Fitting an antibody Fv to a Sphingomonadales fibrillin

This site on a fibrillin from Sphingomonadales mixes acidic side chains with nonpolar ones across a set of strands and loops. A binder must cover the greasy surface without stripping water from charged groups and leaving them unpartnered. All structures and binding outcomes here are predictions from a modelled interface, and none is measured.

Target sequence: MADVAALKVELISVASQTDNGFEAGGAAVDRIKVLSAALESANPTPDPAQQAEMLRGRWQLLYSSFGLERETTLARLSFNVLPKIGVRVNSVWQEVQPERALYDNIVECEEGPVIVEGRYAAQSGSRLGVEFYRAFSVLGMDHYDGAIDNGKIPSLHSDVTFLDRDFRLNRGGFGNLYVLQLIDRSPSVWSRDL

Starting Fv: VH: EVQLLESGGGLVQPGGSLRLSCAASGFDFVNYMMAWVRQAPGKGLEWVSRIGIFTDKKHYADSVKGRFTISRDNSKNTLYLQMNSLRAEDTAVYYCAGFGYVVIKKKGKKKKVLVGHWGQGTLVTVSS VL: DIQMTQSPSSLSASVGDRVTITCRASQSVYNYLAWYQQKPGKAPKLLIYKTSILQTGVPSRFSGSGSGTEFSLTISGLQPDDFATYYCQQYFSKRWTFGQGTKVEIK

In silico complex, binder last:
């Protein structure tokens, strides 16, 4: 007896208590696996990667199953285009701008943000192809900026496996699960020319 | 004890040159981003230039670009500003500032906090 | 360059008052905003960075808030030591800009 709304509320609750997955014990990880699979089998939105207006906006990462480290470096967050300077990750969010095909990951660190700018295209009904081209960071009051050469990194994708008006599940390479909740859809105030 | 001490200010005619120095002590200079900020008499703060911990990362305000050169000598813990083709509107007190993270321990937890250090300033007067 | 506009340009207040200074950016600076205090004849002093994080040694009566293009500095329970000029500064851009300043004077 799978009530999609009830499953979603529970997944948000469990995921939110993991601090992006950093504080996830084995029981929370197992529960997230069960809830995410149930939601994915009941996805209400056909061809979710093609639903530009539903993908639009700012999305808070609630949980990542692996690949996110609490203590890391600018280099590790930026495909090695930024220096090996240590940072501590607090939160992650994403901005999707379909009219410009933009797909930005923003890692909020204690020392400052790391922004990884990207483009995307729907490659199927569920798959987004993603191409990151620049990373930058403002640490303290200093700037770091680097161009990402896509010929030197693997092709990336993100499968939209559940989508409704304020929540989505994505799966990346190696099946990594991302649980995301909409912050808002207001126009971007982000300037890429700075 | 932390200290930033500017020197090299003075009276100079338009078109002239000056070199400002900022001697740093009491902190880990090499890991601080450094900046020059100026203040004309009776006016607000105006950013002039900054240099990152990597010495090839330099930025300038449009009003000084091409005329001023920022540099640092990490072996001497000293920041410099070479000012050429000086104009009357360059008249100001020039402050040296440095910004960096320090690690503190509070209730057993490590925490990075940003620290900003400022010198007392050196006056540059550009007048015929 | 990102223009930073402070309001008001000056204010008069009494000890114990709550004062609020605002800072508007011409485009988003996210939360990369700092506040400085400057007393006559002295260098600026960093009070707040990243919109709301107090510098070590800054009294808790100072607070900062805002995001994007709108920011404020609040002093709750103004003290004699707080009569000074205050500047906001964005450091989101490679090219820093300051607000024009707000002078807080004794009423």
């Amino acid at each position: 007896m799978a009530d999609v709304a009830a499953l979603k509320v529970e997944l948000i609750s469990v995921a939110s208590q993991t601090d992006n997955g950093f504080e996830a014990g084995g029981a929370a990880v197992d529960r997230i696996k069960v809830l995410s699979a149930a939601l994915e089998s009941a996805n209400p939105t056909p061809d979710p990667a093609q639903q530009a207006e539903m993908l639009r906006g700012r999305w808070q990462l609630l949980y990542s199953s692996f690949g996110l480290e609490r203590e890391t470096t600018l280099a590790r967050l930026s495909f090695n285009v930024l220096p090996k300077i240590g940072v501590r990750v607090n939160s992650v969010w994403q901005e999707v701008q379909p009219e410009r095909a933009l797909y930005d990951n923003i890692v909020e660190c204690e020392e400052g943000p790391v922004i990884v700018e990207g483009r995307y295209a729907a490659q199927s009904g569920s798959r987004l192809g993603v191409e990151f081209y620049r990373a930058f960071s403002v640490l303290g009051m200093d700037h770091y900026d680097g161009a990402i050469d896509n010929g030197k990194i693997p092709s990336l994708h993100s499968d939209v496996t559940f989508l409704d008006r304020d929540f989505r599940l994505n799966r990346g390479g190696f099946g990594n699960l991302y649980v995301l909740q909409l912050i808002d859809r207001s126009p971007s105030v982000w300037s890429r020319d700075l | 004890e932390v200290q930033l001490l500017e020197s090299g200010g003075g009276l100079v005619q338009p078109g002239g040159s000056l070199r400002l120095s900022c001697a740093a002590s009491g902190f880990d200079f090499v890991n601080y981003m450094m900046a020059w900020v100026r203040q004309a008499p009776g006016k607000g703060l105006e950013w002039v230039s900054r240099i990152g911990i990597f010495t090839d990362k330099k930025h300038y305000a449009d009003s000084v670009k091409g005329r001023f050169t920022i540099s640092r000598d990490n072996s001497k813990n000293t920041l410099y500003l070479q000012m050429n083709s000086l104009r009357a509107e360059d008249t100001a007190v020039y402050y040296c500032a440095g910004f960096g993270y320090v690690v503190i321990k509070k209730k057993g937890k490590k925490k990075k906090v940003l620290v900003g250090h400022w010198g007392q300033g050196t006056l540059v007067t550009v007048s015929s | 360059d990102i223009q930073m506009t402070q309001s008001p340009s000056s204010l008069s207040a009494s000890v114990g008052d709550r004062v609020t200074i605002t800072c508007r950016a011409s485009q988003s600076v996210y939360n990369y905003l700092a506040w400085y205090q400057q007393k006559p004849g002295k260098a600026p002093k960093l009070l707040i960075y990243k919109t709301s994080i107090l510098q070590t040694g800054v009294p808790s009566r100072f607070s900062g808030s805002g995001s994007g293009t709108e920011f404020s500095l609040t002093i709750s329970g103004l003290q004699p030591d707080d009569f000074a000029t205050y500047y906001c500064q964005q450091y989101f851009s490679k090219r820093w800009t300051f607000g024009q300043g707000t002078k807080v004077e004794i009423k």

Binder residues carry HC or LC for heavy or light chain, and unprefixed residues belong to the target. Numbering is sequential along each chain and follows no antibody scheme. At the start, both chains surround the target's Met141, while HC Arg50, HC Lys112 and LC Lys94 form salt bridges with Asp142, Glu111 and Asp145, respectively.

Step 1. Provided HC Y101L is present, the binder's hold on the target is predicted to tighten greatly. In CDR-H3, tyrosine lies against Glu111 and Gly140 and hydrogen-bonds to their backbone. Leucine gives up those bonds but keeps the packing and adds Leu139, which suggests that nonpolar fit matters more here. Elsewhere, HC Lys112 gains a backbone hydrogen bond with Glu110, and LC Trp96 loses its bond to the Met141 backbone. This design becomes the running best.

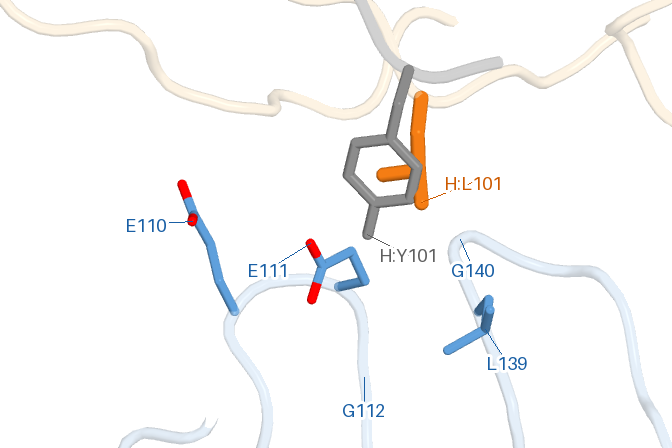
HC Y101L, with the old side chain gray, the new one orange, and target residues including Glu111, Leu139 and Gly140 blue. In every panel, a dashed line is a polar contact in that particular model; the text goes by what most predictions agree on, which may be fewer bonds.

Step 2. HC G52S, within CDR-H2, has a neutral influence on predicted binding. Glycine only grazes Asp142, and serine does the same, its hydroxyl finding no partner on the target. HC Met33 slips off Met141 at no evident cost. Glycine stays.

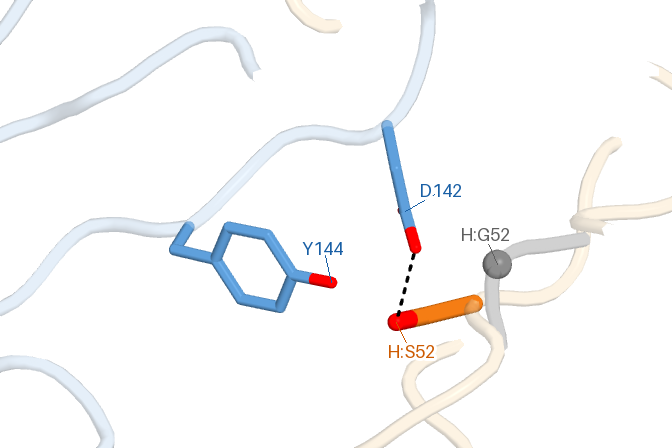
HC G52S beside target Asp142 and Tyr144.

Step 3. The HC I53V variant probably binds about as strongly as the running best, according to the model. Both residues hydrogen-bond to Asp142 through their backbone, an interaction that survives trimming the side chain by one carbon. The swap is not kept.

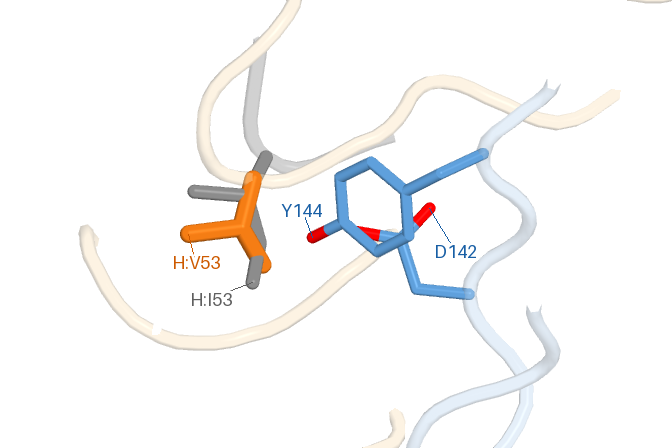
HC I53V with target Asp142 and Tyr144.

Step 4. Given HC I53Y and LC Q89W, the model expects greatly diminished binding. The tyrosine packs against Asp142 and hydrogen-bonds to it, while the tryptophan presses on Met141, which glutamine hardly reached. However, Asp142 loses its salt bridge with HC Arg50 and its contact with HC Met33. The added bulk seems to shift the binder, though neither swap can be blamed alone. Both are dropped.

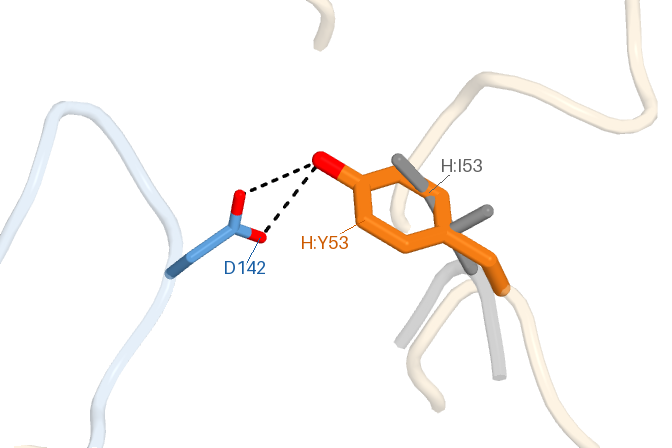
HC I53Y near target Asp142, with the old binder laid onto the new pose.

Step 5. The binder is altered by HC G52L and HC L101Y, and its predicted grip is thereby loosened severely. The model finds no reliable placement, so there are no new contacts to interpret. Undoing step 1 plausibly contributes, while the effect of leucine in place of the glycine beside Asp142 remains unknown. Neither swap is kept.

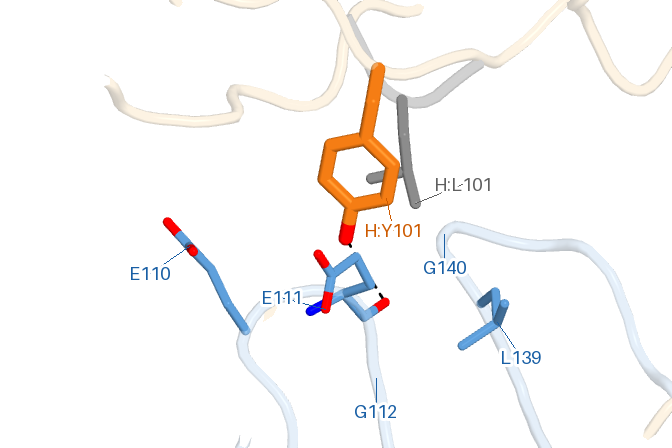
HC L101Y with target Glu111, Leu139 and Gly140.

Step 6. Provided HC L101A and LC Y30L are present, the hold is expected to loosen. Alanine makes no lasting contact where leucine covered Glu111, Leu139 and Gly140. In CDR-L1, the new leucine keeps the tyrosine's contact with Trp93 but misses Trp190. Both swaps remove packing, so either could be responsible, and the running best is unchanged.

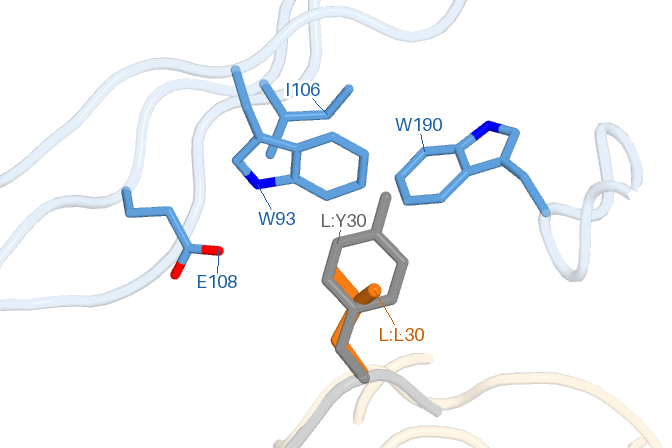
LC Y30L among target Trp93, Ile106, Glu108 and Trp190.

Step 7. Pairing HC F54H with LC F92I within the binding region favors binding in the model. The histidine has no steady partner where phenylalanine met Ile85 and Tyr144. LC Ile92 retains the backbone hydrogen bond to His143 and the contact with Leu194, but gives up Phe136, Val138 and Trp190. New packing appears between HC Ile53 and Asp142 and between LC Tyr30 and Ile115. These contacts do not clearly explain the gain or assign it to one swap. Both enter the running best.

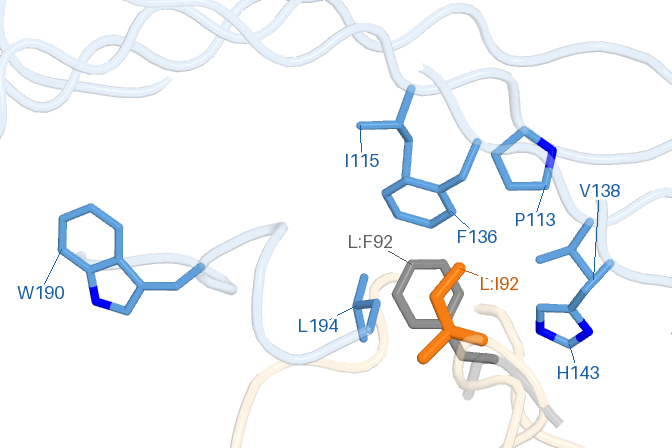
LC F92I with target Phe136, Val138, His143, Trp190 and Leu194.

Step 8. The variant with LC A34L and LC Y91W is predicted to bind far less strongly. Leucine reaches Met141, which alanine only brushed, and tryptophan covers Val138 as well as Met141. Yet the backbone hydrogen bond from LC Tyr91 to His143 disappears, and HC Leu101 leaves Leu139. Two larger residues may overfill the space around Met141. The pair is discarded.

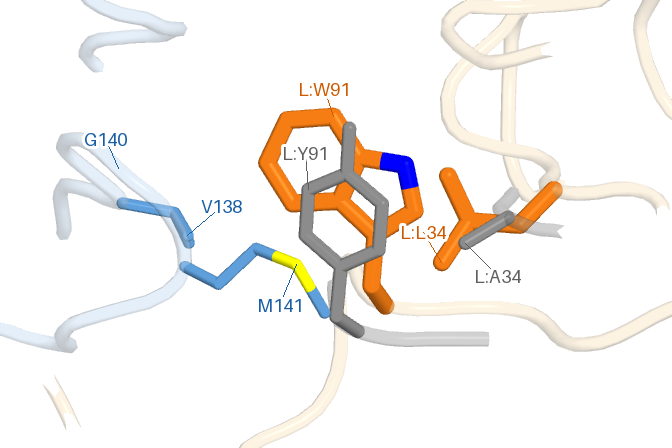
LC Y91W and LC A34L around target Val138, Gly140 and Met141.

Step 9. Given HC F99Y, the model expects essentially unaltered binding. Either ring rests on Met141, and the extra hydroxyl adds no bond to the target, so it appears to be merely tolerated. Phenylalanine stays.

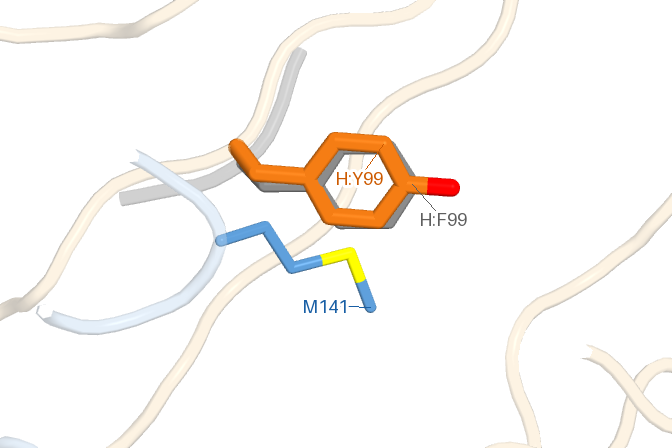
HC F99Y next to target Met141.

Step 10. The binder is altered by HC M33V, and its computed grip stays much as it was. The shorter CDR-H1 side chain still touches Asp142 but no longer Met141. The salt bridge from HC Arg50 to Asp142 also goes, which suggests that its loss alone does not account for step 4. Methionine is retained.

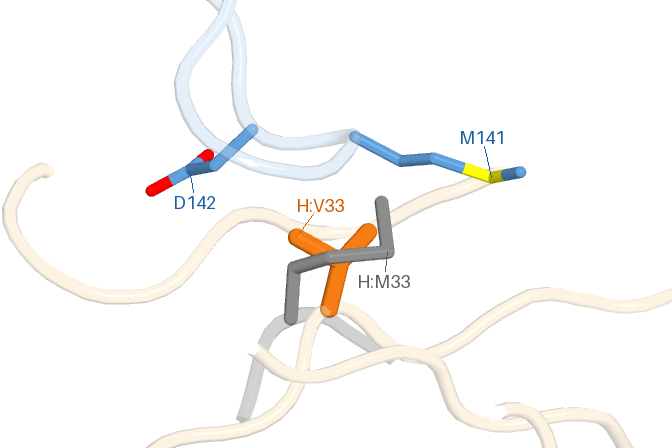
HC M33V with target Met141 and Asp142.

Step 11. Provided HC K112Q is present, the modelled hold loosens. Lysine lies along Glu110 and Glu111, making a backbone hydrogen bond with the first and a salt bridge with the second. Glutamine touches and hydrogen-bonds to Glu111 only. A neutral amide is probably a poor substitute for a positive charge beside two carboxylates. Lysine stays.

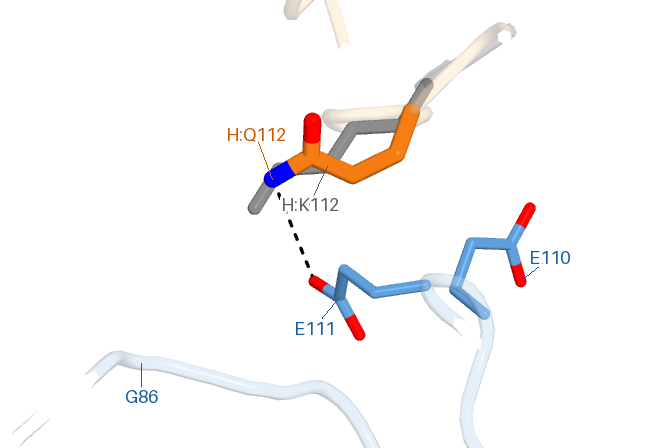
HC K112Q near target Gly86, Glu110 and Glu111.

Step 12. LC I92Y, within CDR-L3, is predicted to disfavor binding. Tyrosine keeps isoleucine's links to His143 and Leu194, adds packing with Trp190 and Ser191, and hydrogen-bonds to the Ser191 backbone. Meanwhile, LC Tyr30 loses Trp93, HC Met33 loses Met141, and HC Ile53 no longer packs against Asp142. Making room for the ring may cost more across the interface than it earns locally. Isoleucine remains.

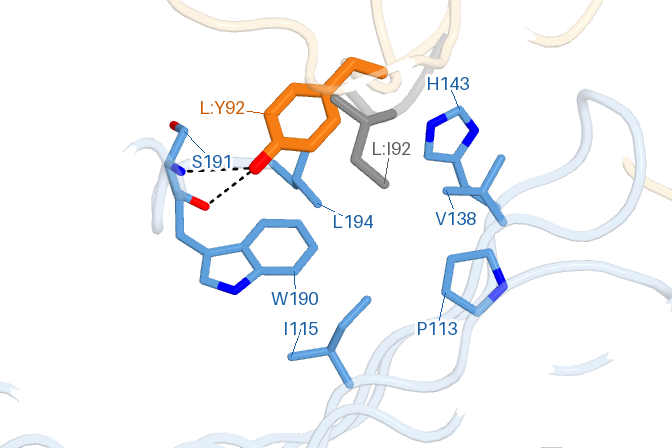
LC I92Y with target His143, Trp190, Ser191 and Leu194.

Step 13. The variant with LC Y32F and LC K94Y probably binds about as strongly as the running best, by the model's estimate. Phenylalanine loses the hydrogen bond to Glu108 but spreads from Pro113 onto Val138 and Trp190. LC Tyr94 still leans on His143, though without the backbone bond. Removing the lysine ends both a salt bridge with Asp145 and a close approach to the positive Arg134, so gains and losses may cancel. Neither swap is carried forward.

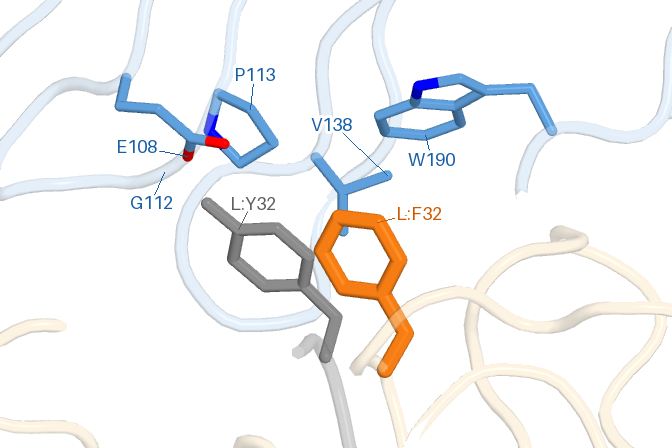
LC Y32F with target Glu108, Pro113, Val138 and Trp190.

Step 14. Given LC S28M and LC Y32W, the model expects diminished binding. Methionine touches Val189 just as serine does. Tryptophan trades the Glu108 hydrogen bond for contact with Val138 and Trp190, while LC Tyr30 loses Ile115 and HC Met33 loses Met141. The large indole may disturb the fit, but its effect cannot be separated from that of the other swap. Both are set aside.

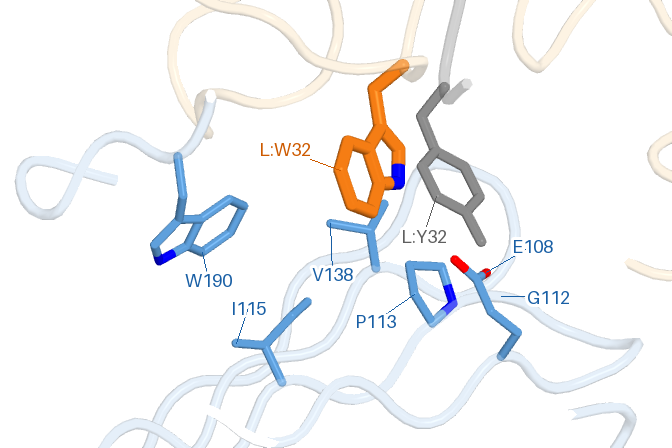
LC Y32W among target Glu108, Pro113, Ile115, Val138 and Trp190.

Step 15. The binder is altered by LC Y32F alone, and its predicted grip is about the same. The ring stays on Pro113 and gains Val138, while the Glu108 hydrogen bond and the contact of LC Tyr30 with Ile115 vanish. The hydroxyl thus looks dispensable, but removing it brings no advantage, and the running best stands.

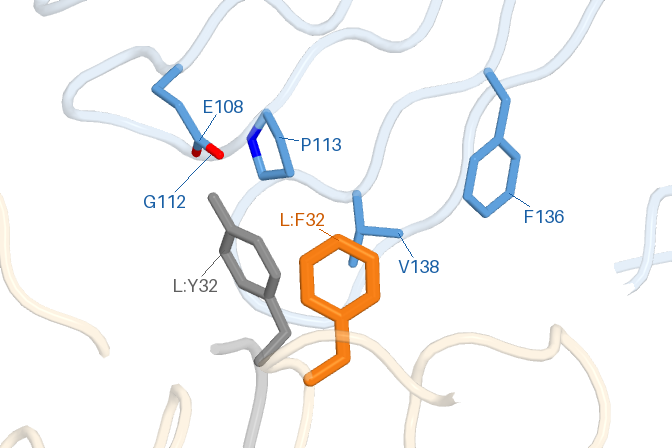
LC Y32F near target Glu108, Pro113, Phe136 and Val138.

Step 16. Provided HC L101H is present, the hold is predicted to loosen sharply. Histidine keeps only Glu111, abandoning Leu139 and Gly140, and HC Ile53 and LC Tyr30 also lose some packing. Like tyrosine and alanine, this polar ring fails to engage Leu139, supporting the idea that leucine's nonpolar shape suits the spot. Leucine stays.

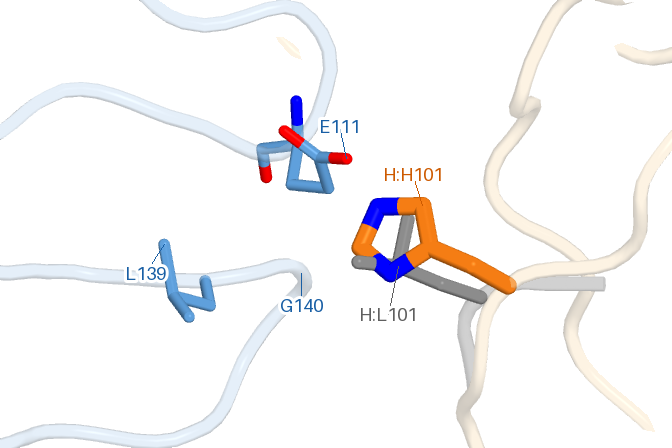
HC L101H with target Glu111, Leu139 and Gly140.

Step 17. LC Y32L, within CDR-L1, favors binding in the model. Leucine gives up the Glu108 hydrogen bond and sits on Pro113 and Val138, and LC Tyr91 now reaches Val138 too. Phenylalanine touches the same pair without benefit, so the gain may come from how a smaller, branched side chain fits there. The swap joins the running best.

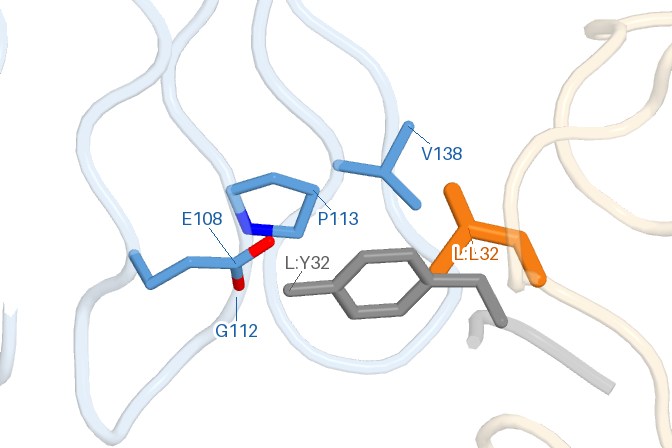
LC Y32L beside target Glu108, Pro113 and Val138.

The best design overall carries HC F54H, HC Y101L, LC Y32L and LC F92I, and is predicted to bind far better than the start. In its confidently modelled interface, HC His54 does rest on Ile85 and Tyr144, and LC Ile92 reaches Trp190, so some losses seen in step 7 do not persist.

Final Fv: VH: EVQLLESGGGLVQPGGSLRLSCAASGFDFVNYMMAWVRQAPGKGLEWVSRIGIHTDKKHYADSVKGRFTISRDNSKNTLYLQMNSLRAEDTAVYYCAGFGLVVIKKKGKKKKVLVGHWGQGTLVTVSS VL: DIQMTQSPSSLSASVGDRVTITCRASQSVYNLLAWYQQKPGKAPKLLIYKTSILQTGVPSRFSGSGSGTEFSLTISGLQPDDFATYYCQQYISKRWTFGQGTKVEIK

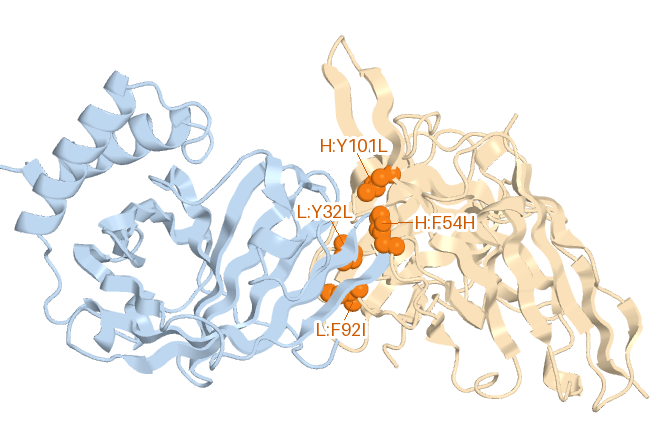
The whole final complex, with the target pale blue, the binder pale orange, and side chains that differ from the start as orange spheres.

For this target, the predictions favor medium-sized aliphatic side chains on the nonpolar patches: HC Leu101 against Leu139 and Gly140, and LC Leu32 against Pro113 and Val138. LC Ile92 near Leu194 fits this pattern, although its gain is seen only alongside HC His54. They also favor a positive charge at HC 112, facing Glu110 and Glu111. The favored designs keep HC Phe99, HC Leu114, LC Tyr91 and LC Trp96 around Met141, along with backbone hydrogen bonds from CDR-L3 to His143.

The predictions argue against tyrosine or histidine at HC 101, tyrosine at LC 92, and paired bulky swaps around Met141 and Asp142. Larger residues here often win local contacts while others are lost elsewhere, so each swap is best judged across the whole interface.